# Fitting a Minibinder to a DUF72 Protein

The surface we examined lay on a DUF72 domain-containing protein, where helices and neighboring loops mixed tyrosines and leucines with positively charged side chains. Its partner was a helical minibinder of 64 residues.

Target sequence: MKVERKIHIGTSGWSYKHWKGIFYPENVKPAEYLTFYARHFHVSELNNSFYKLPSREIVAKWLDMVPRDFIFCPKMSRYLSHLKKLRDPQEPLDRFFNIFQPFADRLGPILIQLPANSRFHAEVAGRFYEETDRYEGFRFALEVRHPSWFSEESIVLMRKHGITLVFSQADQFPYHEEITAKDIYLRFHGPTSLYSSSYPDDVLEDYAEKLSTWAEDGHQVWAFFNNDVGGHALDNARRLQEMVDVREPVPG

Starting binder: MSLYDYYIEVTAKYLKIVKENDDPEVVMEKLRELIAKVKANPKFGEHADDIYDLFKRDLEERLQ

Predicted starting complex, target first:
């Protein structure tokens, strides 16, 4: 009997210059970073698409560089999330999925991160979620920066459309743990200083217990470290994976 | 030209400014010049404030 992996721990991207000499050996060139990264992690957020959409050929190349069980969670274009603020989403969604649709079986949830000045508006969110419903086989995770998204009305609407509320950890960001879908999606931005602080072991152990419990309850759990400065994301992701592995039954 | 194509073009100019200049005050000066050109665009000028806010926040995150 095969036990499907339910807990996916990685980083928000892999291609950071400042990881040279601390994670990437000096003799590994940037073009080979993904191959090296995939020896240590089985999942990554694909954050290159946030600024500019890659071509299908580039996505196919990345998928050829990693094992077949490696999963990317693409980050939605900031054109949709930050410029259009989810309004008139048809064209930006069509652009995004024209690239990613052929690769659906290699992707985890699509991350949509909103800016702090994006407040919940039921009509805008509802129309956006209705458009995401058109993309069968894809799942979406919404990371908010404004607490208006934690209202009962917002949560009910996310549940109706199967939209995962991202648990976004940083002291500077609003935090709310509300399970809205089968996928659970966490982002760790650094506990005290954004992108540059490390999570202590006692905090990671608390999350390891939560992740393990959610997986036992039947959820798919996605956890990404975005505290890339100083290589903390790598160390924290590895450490959390170790703590989760001790808690998992050995598959038979 | 679509809004998306224009946004990509303007983003490329912004990223070039950031890459070529180490001094944050020079980057901000050049960003304001770029946004002034966006404001003057007869088709897309209404998006200038949103584009400015997006790039300014991106720059602030780079400086943390």
């Amino acid at each position: 009997m095969k036990v499907e992996r339910k807990i996916h721990i990685g980083t928000s991207g892999w291609s950071y210059k400042h990881w040279k000499g601390i994670f990437y050996p000096e003799n590994v060139k940037p073009a080979e970073y993904l191959t090296f990264y995939a020896r240590h992690f089985h999942v990554s957020e694909l954050n290159n698409s946030f600024y500019k959409l890659p071509s299908r050929e580039i996505v196919a190349k990345w998928l050829d560089m990693v094992p077949r069980d490696f999963i990317f969670c693409p980050k939605m274009s900031r054109y949709l999330s930050h410029l259009k603020k989810l309004r008139d989403p048809q064209e930006p969604l069509d652009r995004f999925f024209n690239i990613f649709q052929p690769f659906a079986d290699r992707l985890g949830p699509i991350l949509i991160q909103l800016p702090a000045n994006s407040r919940f508006h039921a009509e805008v969110a509802g129309r956006f979620y209705e458009e995401t419903d058109r993309y069968e086989g894809f799942r979406f995770a919404l990371e908010v920066r404004h607490p208006s998204w934690f209202s009962e009305e917002s949560i009910v609407l996310m549940r109706k459309h199967g939209i995962t509320l991202v648990f976004s950890q940083a002291d500077q960001f609003p935090y709310h743990e509300e399970i809205t879908a089968k996928d659970i999606y966490l982002r760790f931005h650094g506990p005290t200083s954004l992108y540059s602080s490390s999570y202590p072991d006692d905090v990671l152990e608390d999350y390891a217990e939560k992740l393990s419990t959610w997986a036992e309850d039947g959820h798919q759990v996605w956890a990404f470290f975005n505290n890339d400065v100083g290589g903390h994301a790598l160390d924290n992701a590895r450490r959390l994976q170790e703590m989760v592995d001790v808690r998992e039954p050995v598959p038979g | 030209m679509s809004l998306y194509d224009y946004y990509i073009e303007v983003t490329a100019k912004y990223l070039k400014i950031v890459k070529e200049n180490d001094d944050p005050e020079v980057v901000m000066e050049k960003l304001r010049e770029l946004i002034a050109k966006v404001k003057a665009n007869p088709k897309f000028g209404e998006h200038a404030d949103d584009i400015y806010d997006l790039f300014k926040r991106d720059l602030e995150e780079r400086l943390q």

Every structure and outcome came from computational prediction and assessment of the interface, with nothing measured. A script chose the mutations, always applying them to the best design so far. The starting binder could not be placed reliably on the target.

## The binder's first and third helices

Round 1 changed binder Leu54 to Phe and Arg57 to Glu. The variant showed no real predicted gain or loss, so the starting design stayed. From the third helix, Phe54 rested against target Phe50, Arg78 and His82, while Glu57 hydrogen-bonded to the backbone of target Ala116. These contacts did not explain the tie.

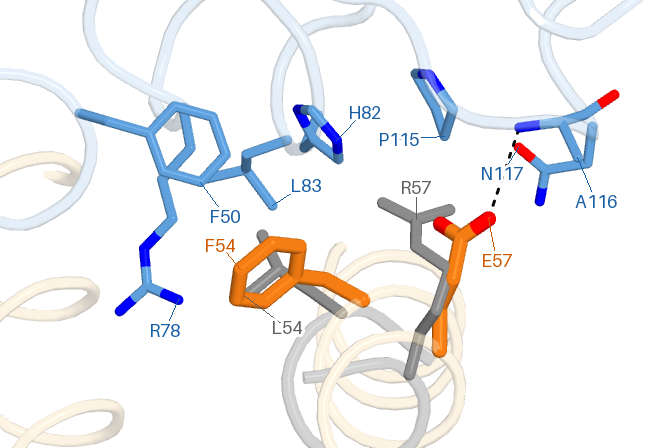
Binder Leu54 to Phe and Arg57 to Glu near target Phe50, Arg78, His82 and Ala116, with old side chains gray, new ones orange and target residues blue. Here and below, any dashes link polar atoms that lie close in one sampled model; some don't hold up in repeat predictions, and the text doesn't count them.

When round 2 introduced Tyr4 to Met and Thr11 to Phe in the binder's first helix, the modelled complex was weaker, and both were dropped. This variant also lacked a dependable placement, leaving no contacts to compare.

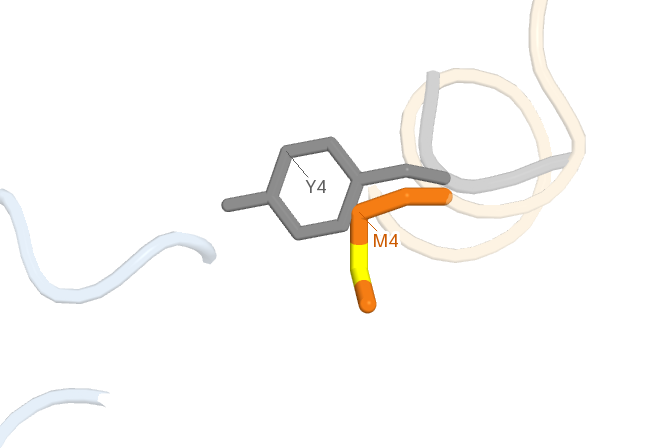
Binder Tyr4 to Met, with the old binder laid onto the new pose and no target residue near enough to draw.

Round 3 changed binder Leu54 to Val. For predicted binding, this was beneficial, and it was kept. The binder now had a defined position, with Val54 nestled against target Arg78, His82 and Leu83. A compact side chain may have let the helix sit more comfortably there.

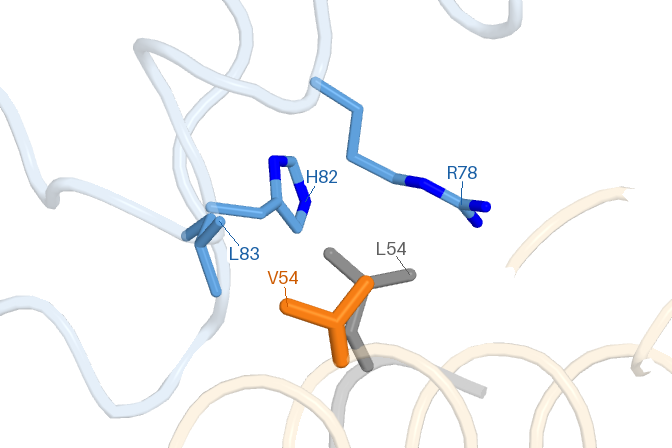
Binder Leu54 to Val beside target Arg78, His82 and Leu83.

In round 4, the binder's Tyr4 to Trp variant was predicted to perform worse than the best design so far and was discarded. Tyr4 had lain against target Leu53, Tyr79 and Arg95 and hydrogen-bonded to the Leu53 backbone. With tryptophan the placement became uncertain, perhaps because the larger ring could not reproduce that fit.

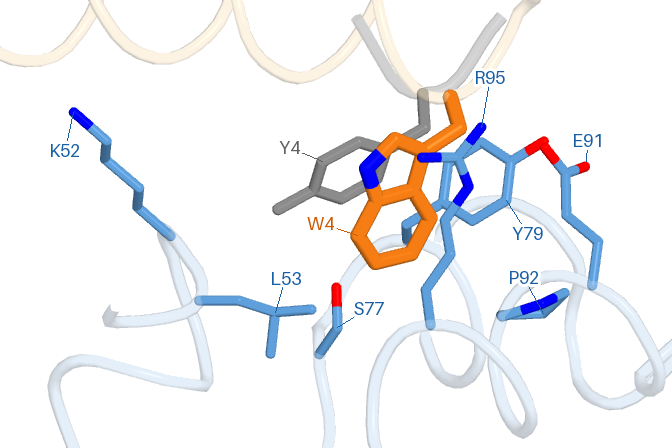
Binder Tyr4 to Trp among target Leu53, Tyr79 and Arg95.

Round 5 changed binder Arg57 to Lys. The effect on computed binding was a reduction, so arginine stayed. It had touched and hydrogen-bonded to target Asn117, whereas lysine found no consistent partner. Positive charge alone was apparently no substitute.

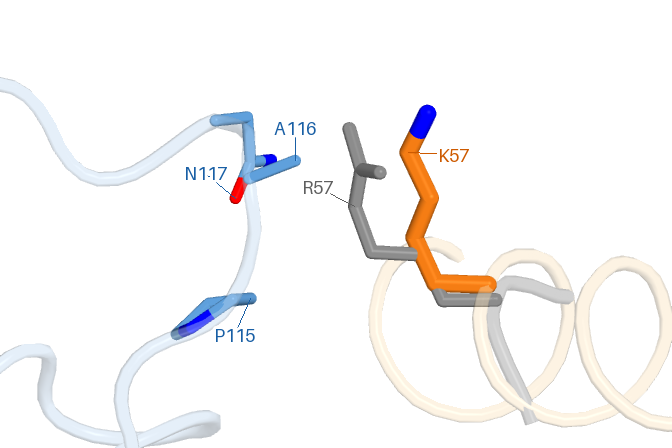
Binder Arg57 to Lys near target Pro115, Ala116 and Asn117.

## Around target Arg78 and Tyr79

Round 6 paired binder Thr11 to Ser with Lys39 to Arg. Predicted affinity improved greatly, and both were carried forward. Thr11 had only grazed target Arg78, but Ser11 hydrogen-bonded to it. Position 39, on the second helix, made no lasting target contact in either form.

Elsewhere, binder Leu15 met target Tyr51 and binder Glu61 hydrogen-bonded to target Tyr195, although binder Tyr4 lost its backbone bond and binder Lys19 approached the like charge of target Lys17. Serine seemed the likelier contributor, but the pairing left that unproven.

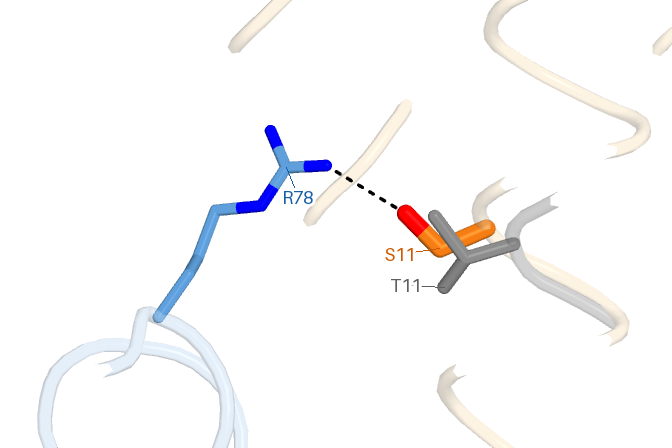
Binder Thr11 to Ser beside target Arg78.

Round 7 tried Phe55 to Leu in the binder's third helix. The variant brought neither gain nor loss in the prediction and was not adopted. Both side chains merely brushed target Arg78. Other shifts may have balanced out: binder Tyr4 regained its backbone bond, for example, while binder Ser2 lost a hydrogen bond to target Arg95.

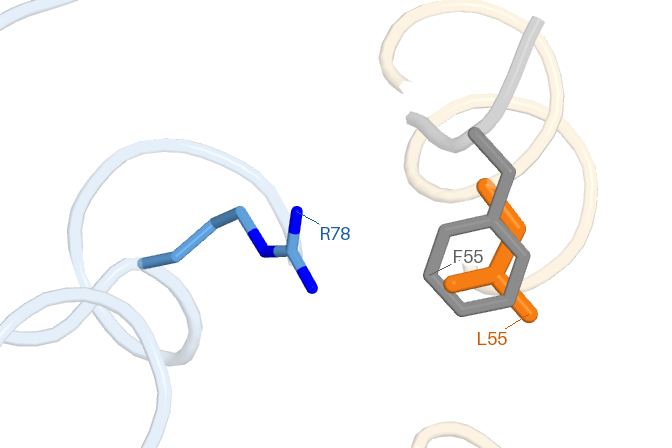
Binder Phe55 to Leu near target Arg78.

When round 8 introduced Leu3 to Lys in the binder's first helix, the predicted complex was far weaker, so leucine remained. It had leaned on target Tyr79, and with lysine no reliable arrangement emerged. A positive charge probably suited this nonpolar contact poorly, especially on a surface already rich in lysine and arginine.

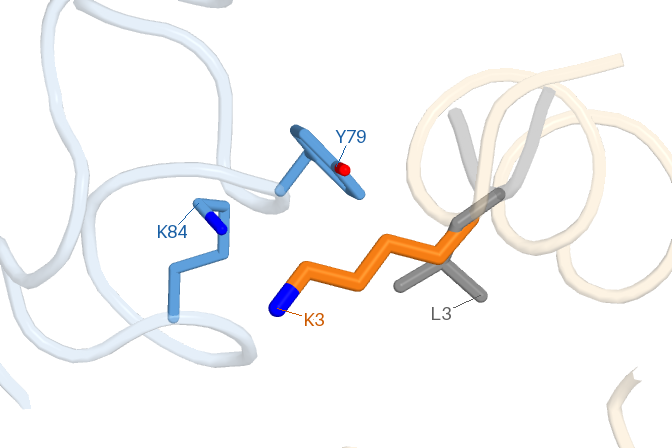
Binder Leu3 to Lys near target Tyr79 and Lys84, with the variant laid onto the earlier pose.

Round 9 returned binder Ser11 to Thr and Val54 to Leu. For modelled binding, the pair was strongly detrimental and was rejected. Position 11 lost its hydrogen bond to target Arg78, and position 54 kept target Arg78 and His82 but lost Leu83. Binder Asp53 also lost its hydrogen bond to target Asn117. Binder Arg39 was still present, so it could not sustain the earlier gains alone.

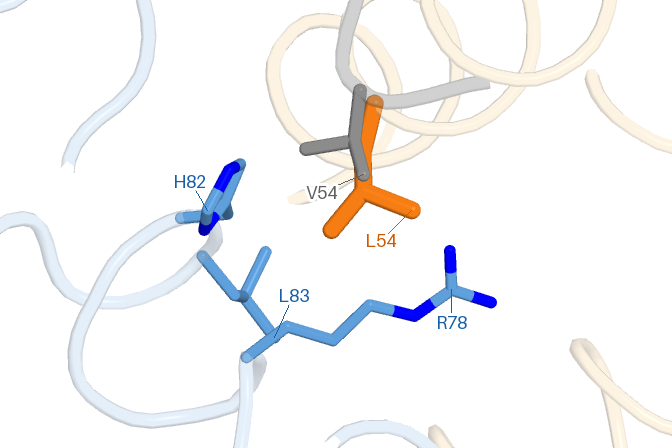
Binder Val54 to Leu beside target Arg78, His82 and Leu83.

In round 10, the binder's Ser11 to Leu variant was predicted to perform far worse than the best design so far, and serine stayed. The binder no longer settled into a clear position. Leucine added bulk and could not replace serine's hydrogen bond to target Arg78, suggesting that this site preferred a polar group.

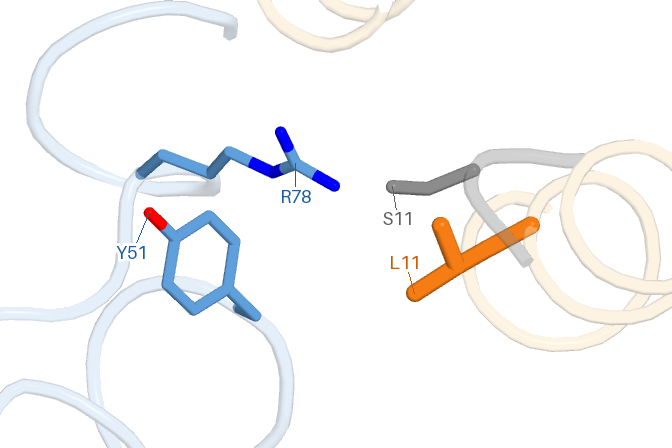
Binder Ser11 to Leu near target Tyr51 and Arg78.

## Target Leu83 and the surrounding surface

Round 11 changed binder Asp50 to Glu and Gln64 to Leu. The effect on predicted binding was about neutral, and neither was kept. Either acid at position 50, on the third helix, scarcely reached target Leu83. At the binder's tail, leucine lay against target Leu194 as glutamine had.

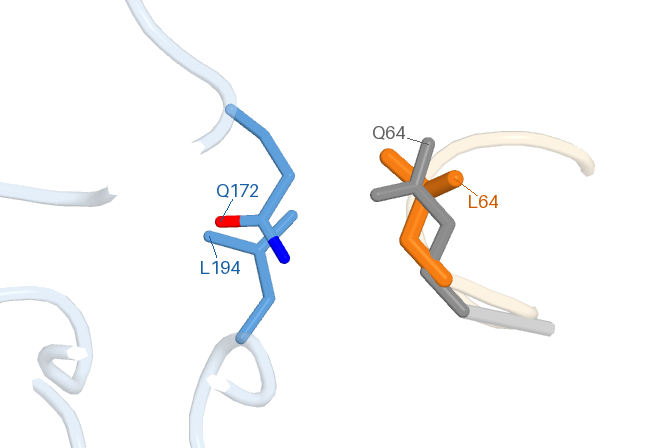
Binder Gln64 to Leu near target Gln172 and Leu194.

Round 12 combined binder Tyr4 to Gln with Tyr7 to Glu. Computed affinity fell sharply, and the pair was dropped. Tyr4 had covered target Leu53, Tyr79 and Arg95, while Tyr7, one helical turn along, had contacted target Tyr79 and Leu83 and hydrogen-bonded to Arg78. The variant had no trustworthy placement, plausibly because so much aromatic surface was gone.

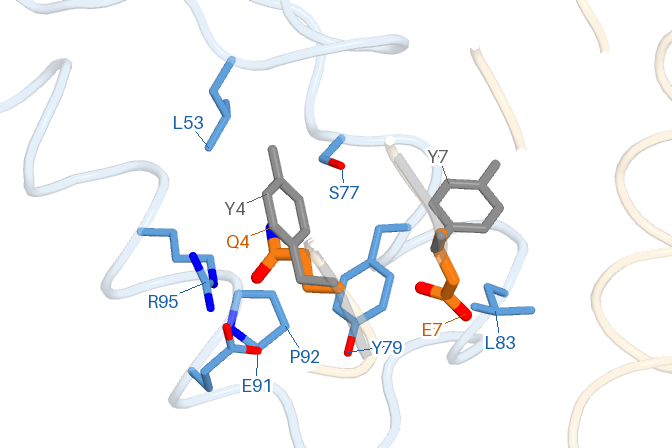
Binder Tyr4 to Gln and Tyr7 to Glu near target Leu53, Tyr79, Leu83 and Arg95, with the variant laid onto the earlier pose.

Round 13 changed binder Tyr7 to Phe and Arg57 to Asn. This variant was a keeper, predicted to bind better. Phe7 gave up the hydrogen bond but packed against target Arg78 as well as Tyr79 and Leu83. Position 57 left target Asn117 and only skimmed Pro115. Binder Tyr4 recovered its backbone bond, and binder Lys19 no longer sat near target Lys17, although the contacts gained in round 6 with target Tyr51 and Tyr195 disappeared. Neither mutation could be credited separately.

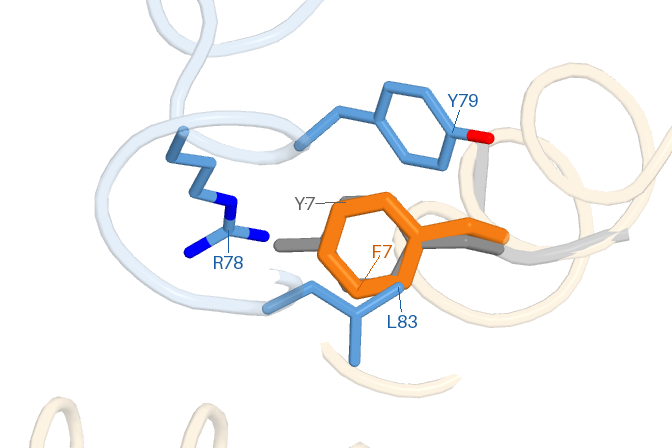
Binder Tyr7 to Phe beside target Arg78, Tyr79 and Leu83.

## From target His82 to the Leu53 loop

When round 14 introduced binder Ser11 to Gln and Val54 to Asp, the modelled complex was about as tight as before, and neither was retained. Gln11 preserved the hydrogen bond to target Arg78 and also reached target Tyr51, touching it and bonding to its backbone. Asp54 stayed against target His82 and formed a salt bridge with Arg78 but lost Leu83, which binder Ile51 picked up. The new contacts may have offset the loss of valine's packing.

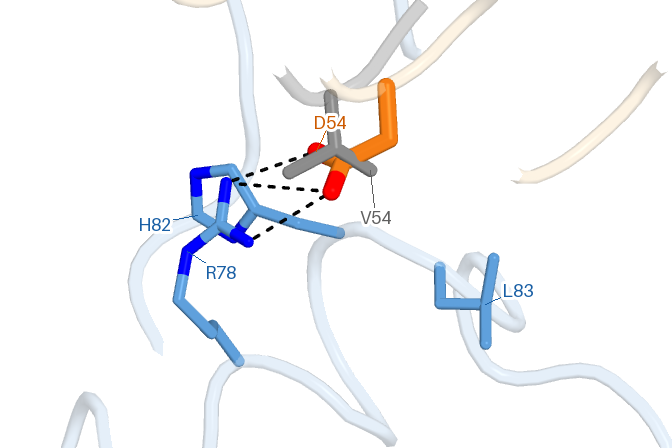
Binder Val54 to Asp beside target Arg78, His82 and Leu83.

Round 15 paired binder Tyr4 to Glu with Asp50 to Tyr. For predicted binding, this was severely detrimental, and both were discarded. The binder's location became uncertain. Asp50 had made only glancing contact with target Leu83, so losing Tyr4's ring and backbone bond seemed the likelier cause, though added bulk at position 50 could have contributed.

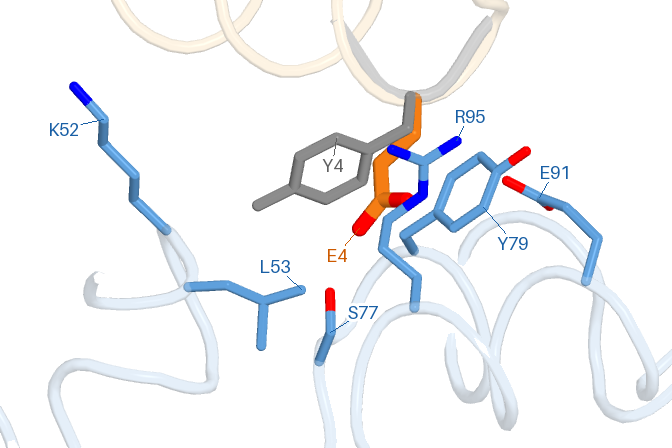
Binder Tyr4 to Glu near target Leu53, Tyr79 and Arg95, with the variant laid onto the earlier pose.

Round 16 changed binder Phe7 to Tyr and Val54 to Asp. The variant was predicted to perform on par with the best design so far and was not adopted. Tyr7 kept the ring contacts and added a hydrogen bond to target Arg78, while Asp54 again traded target Leu83 for a salt bridge to Arg78. Binder Ser11 lost its own bond to that arginine, suggesting that these polar partners partly replaced one another.

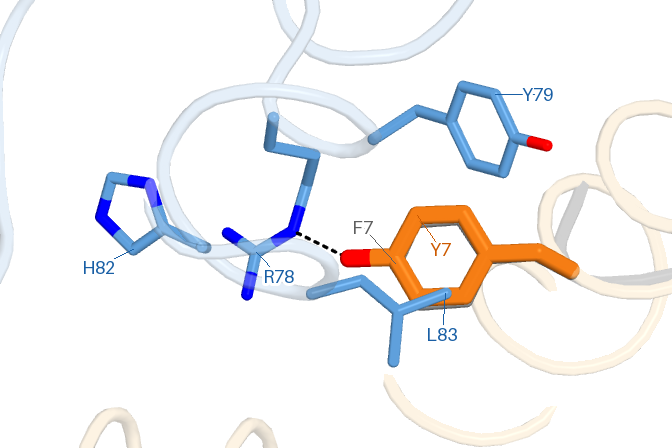
Binder Phe7 to Tyr among target Arg78, Tyr79, His82 and Leu83.

Round 17 combined binder Tyr4 to Phe with Ile51 to Thr. Predicted affinity diminished, and both were dropped. Phe4 kept the ring contacts and added target Pro92 but had no hydroxyl for the Leu53 backbone. Position 51, on the third helix, hardly reached target Leu83 either way. Binder Ile8 also parted from target Lys52, and binder Ser11 lost its bond to target Arg78. The missing hydroxyl was a plausible cause, though it was not tested alone.

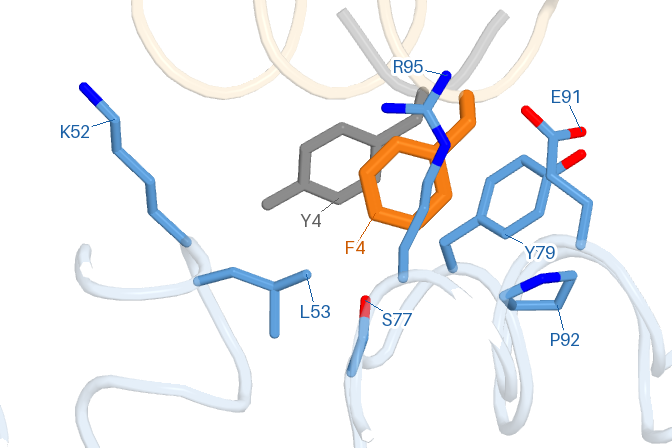
Binder Tyr4 to Phe among target Leu53, Tyr79, Pro92 and Arg95.

## The whole interface

The overall best design came from round 13 and carried Tyr7 to Phe, Thr11 to Ser, Lys39 to Arg, Leu54 to Val and Arg57 to Asn. Its interface was modelled with confidence, and it was predicted to bind far better than the start.

Final binder: MSLYDYFIEVSAKYLKIVKENDDPEVVMEKLRELIAKVRANPKFGEHADDIYDVFKNDLEERLQ

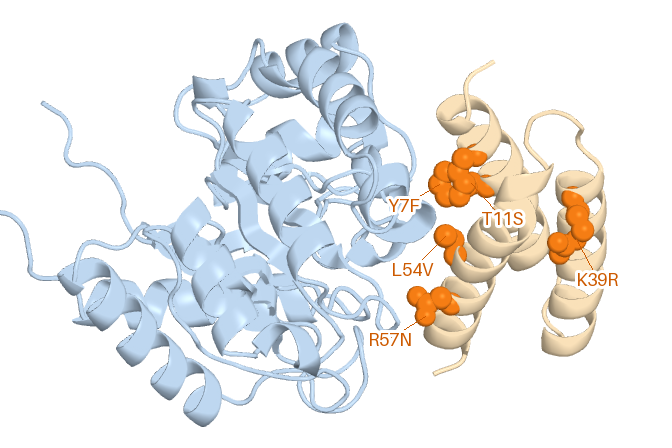
The final complex, with the target pale blue, the binder pale orange and side chains that differ from the start as orange spheres.

The predictions favored a nonpolar face on the binder's first helix: Leu3 and Phe7 over target Tyr79 and Leu83, Ile8 against target Lys52, and Tyr4 offering both a ring and a hydrogen bond to the target's Leu53 backbone. At binder position 11, they favored a polar side chain that reached target Arg78, as serine did.

On the third helix, they favored compact Val54 against target Arg78, His82 and Leu83, with aspartate tolerated in paired mutations. Binder Asp53, never varied, supplied a salt bridge to target Lys85 and a hydrogen bond to target Asn117.

The binder choices they disfavored were lysine at 3 or 57, leucine at 11 or 54, and every tested variant that replaced Tyr4. Above all, they argued against trading the first helix's nonpolar contacts for charged side chains.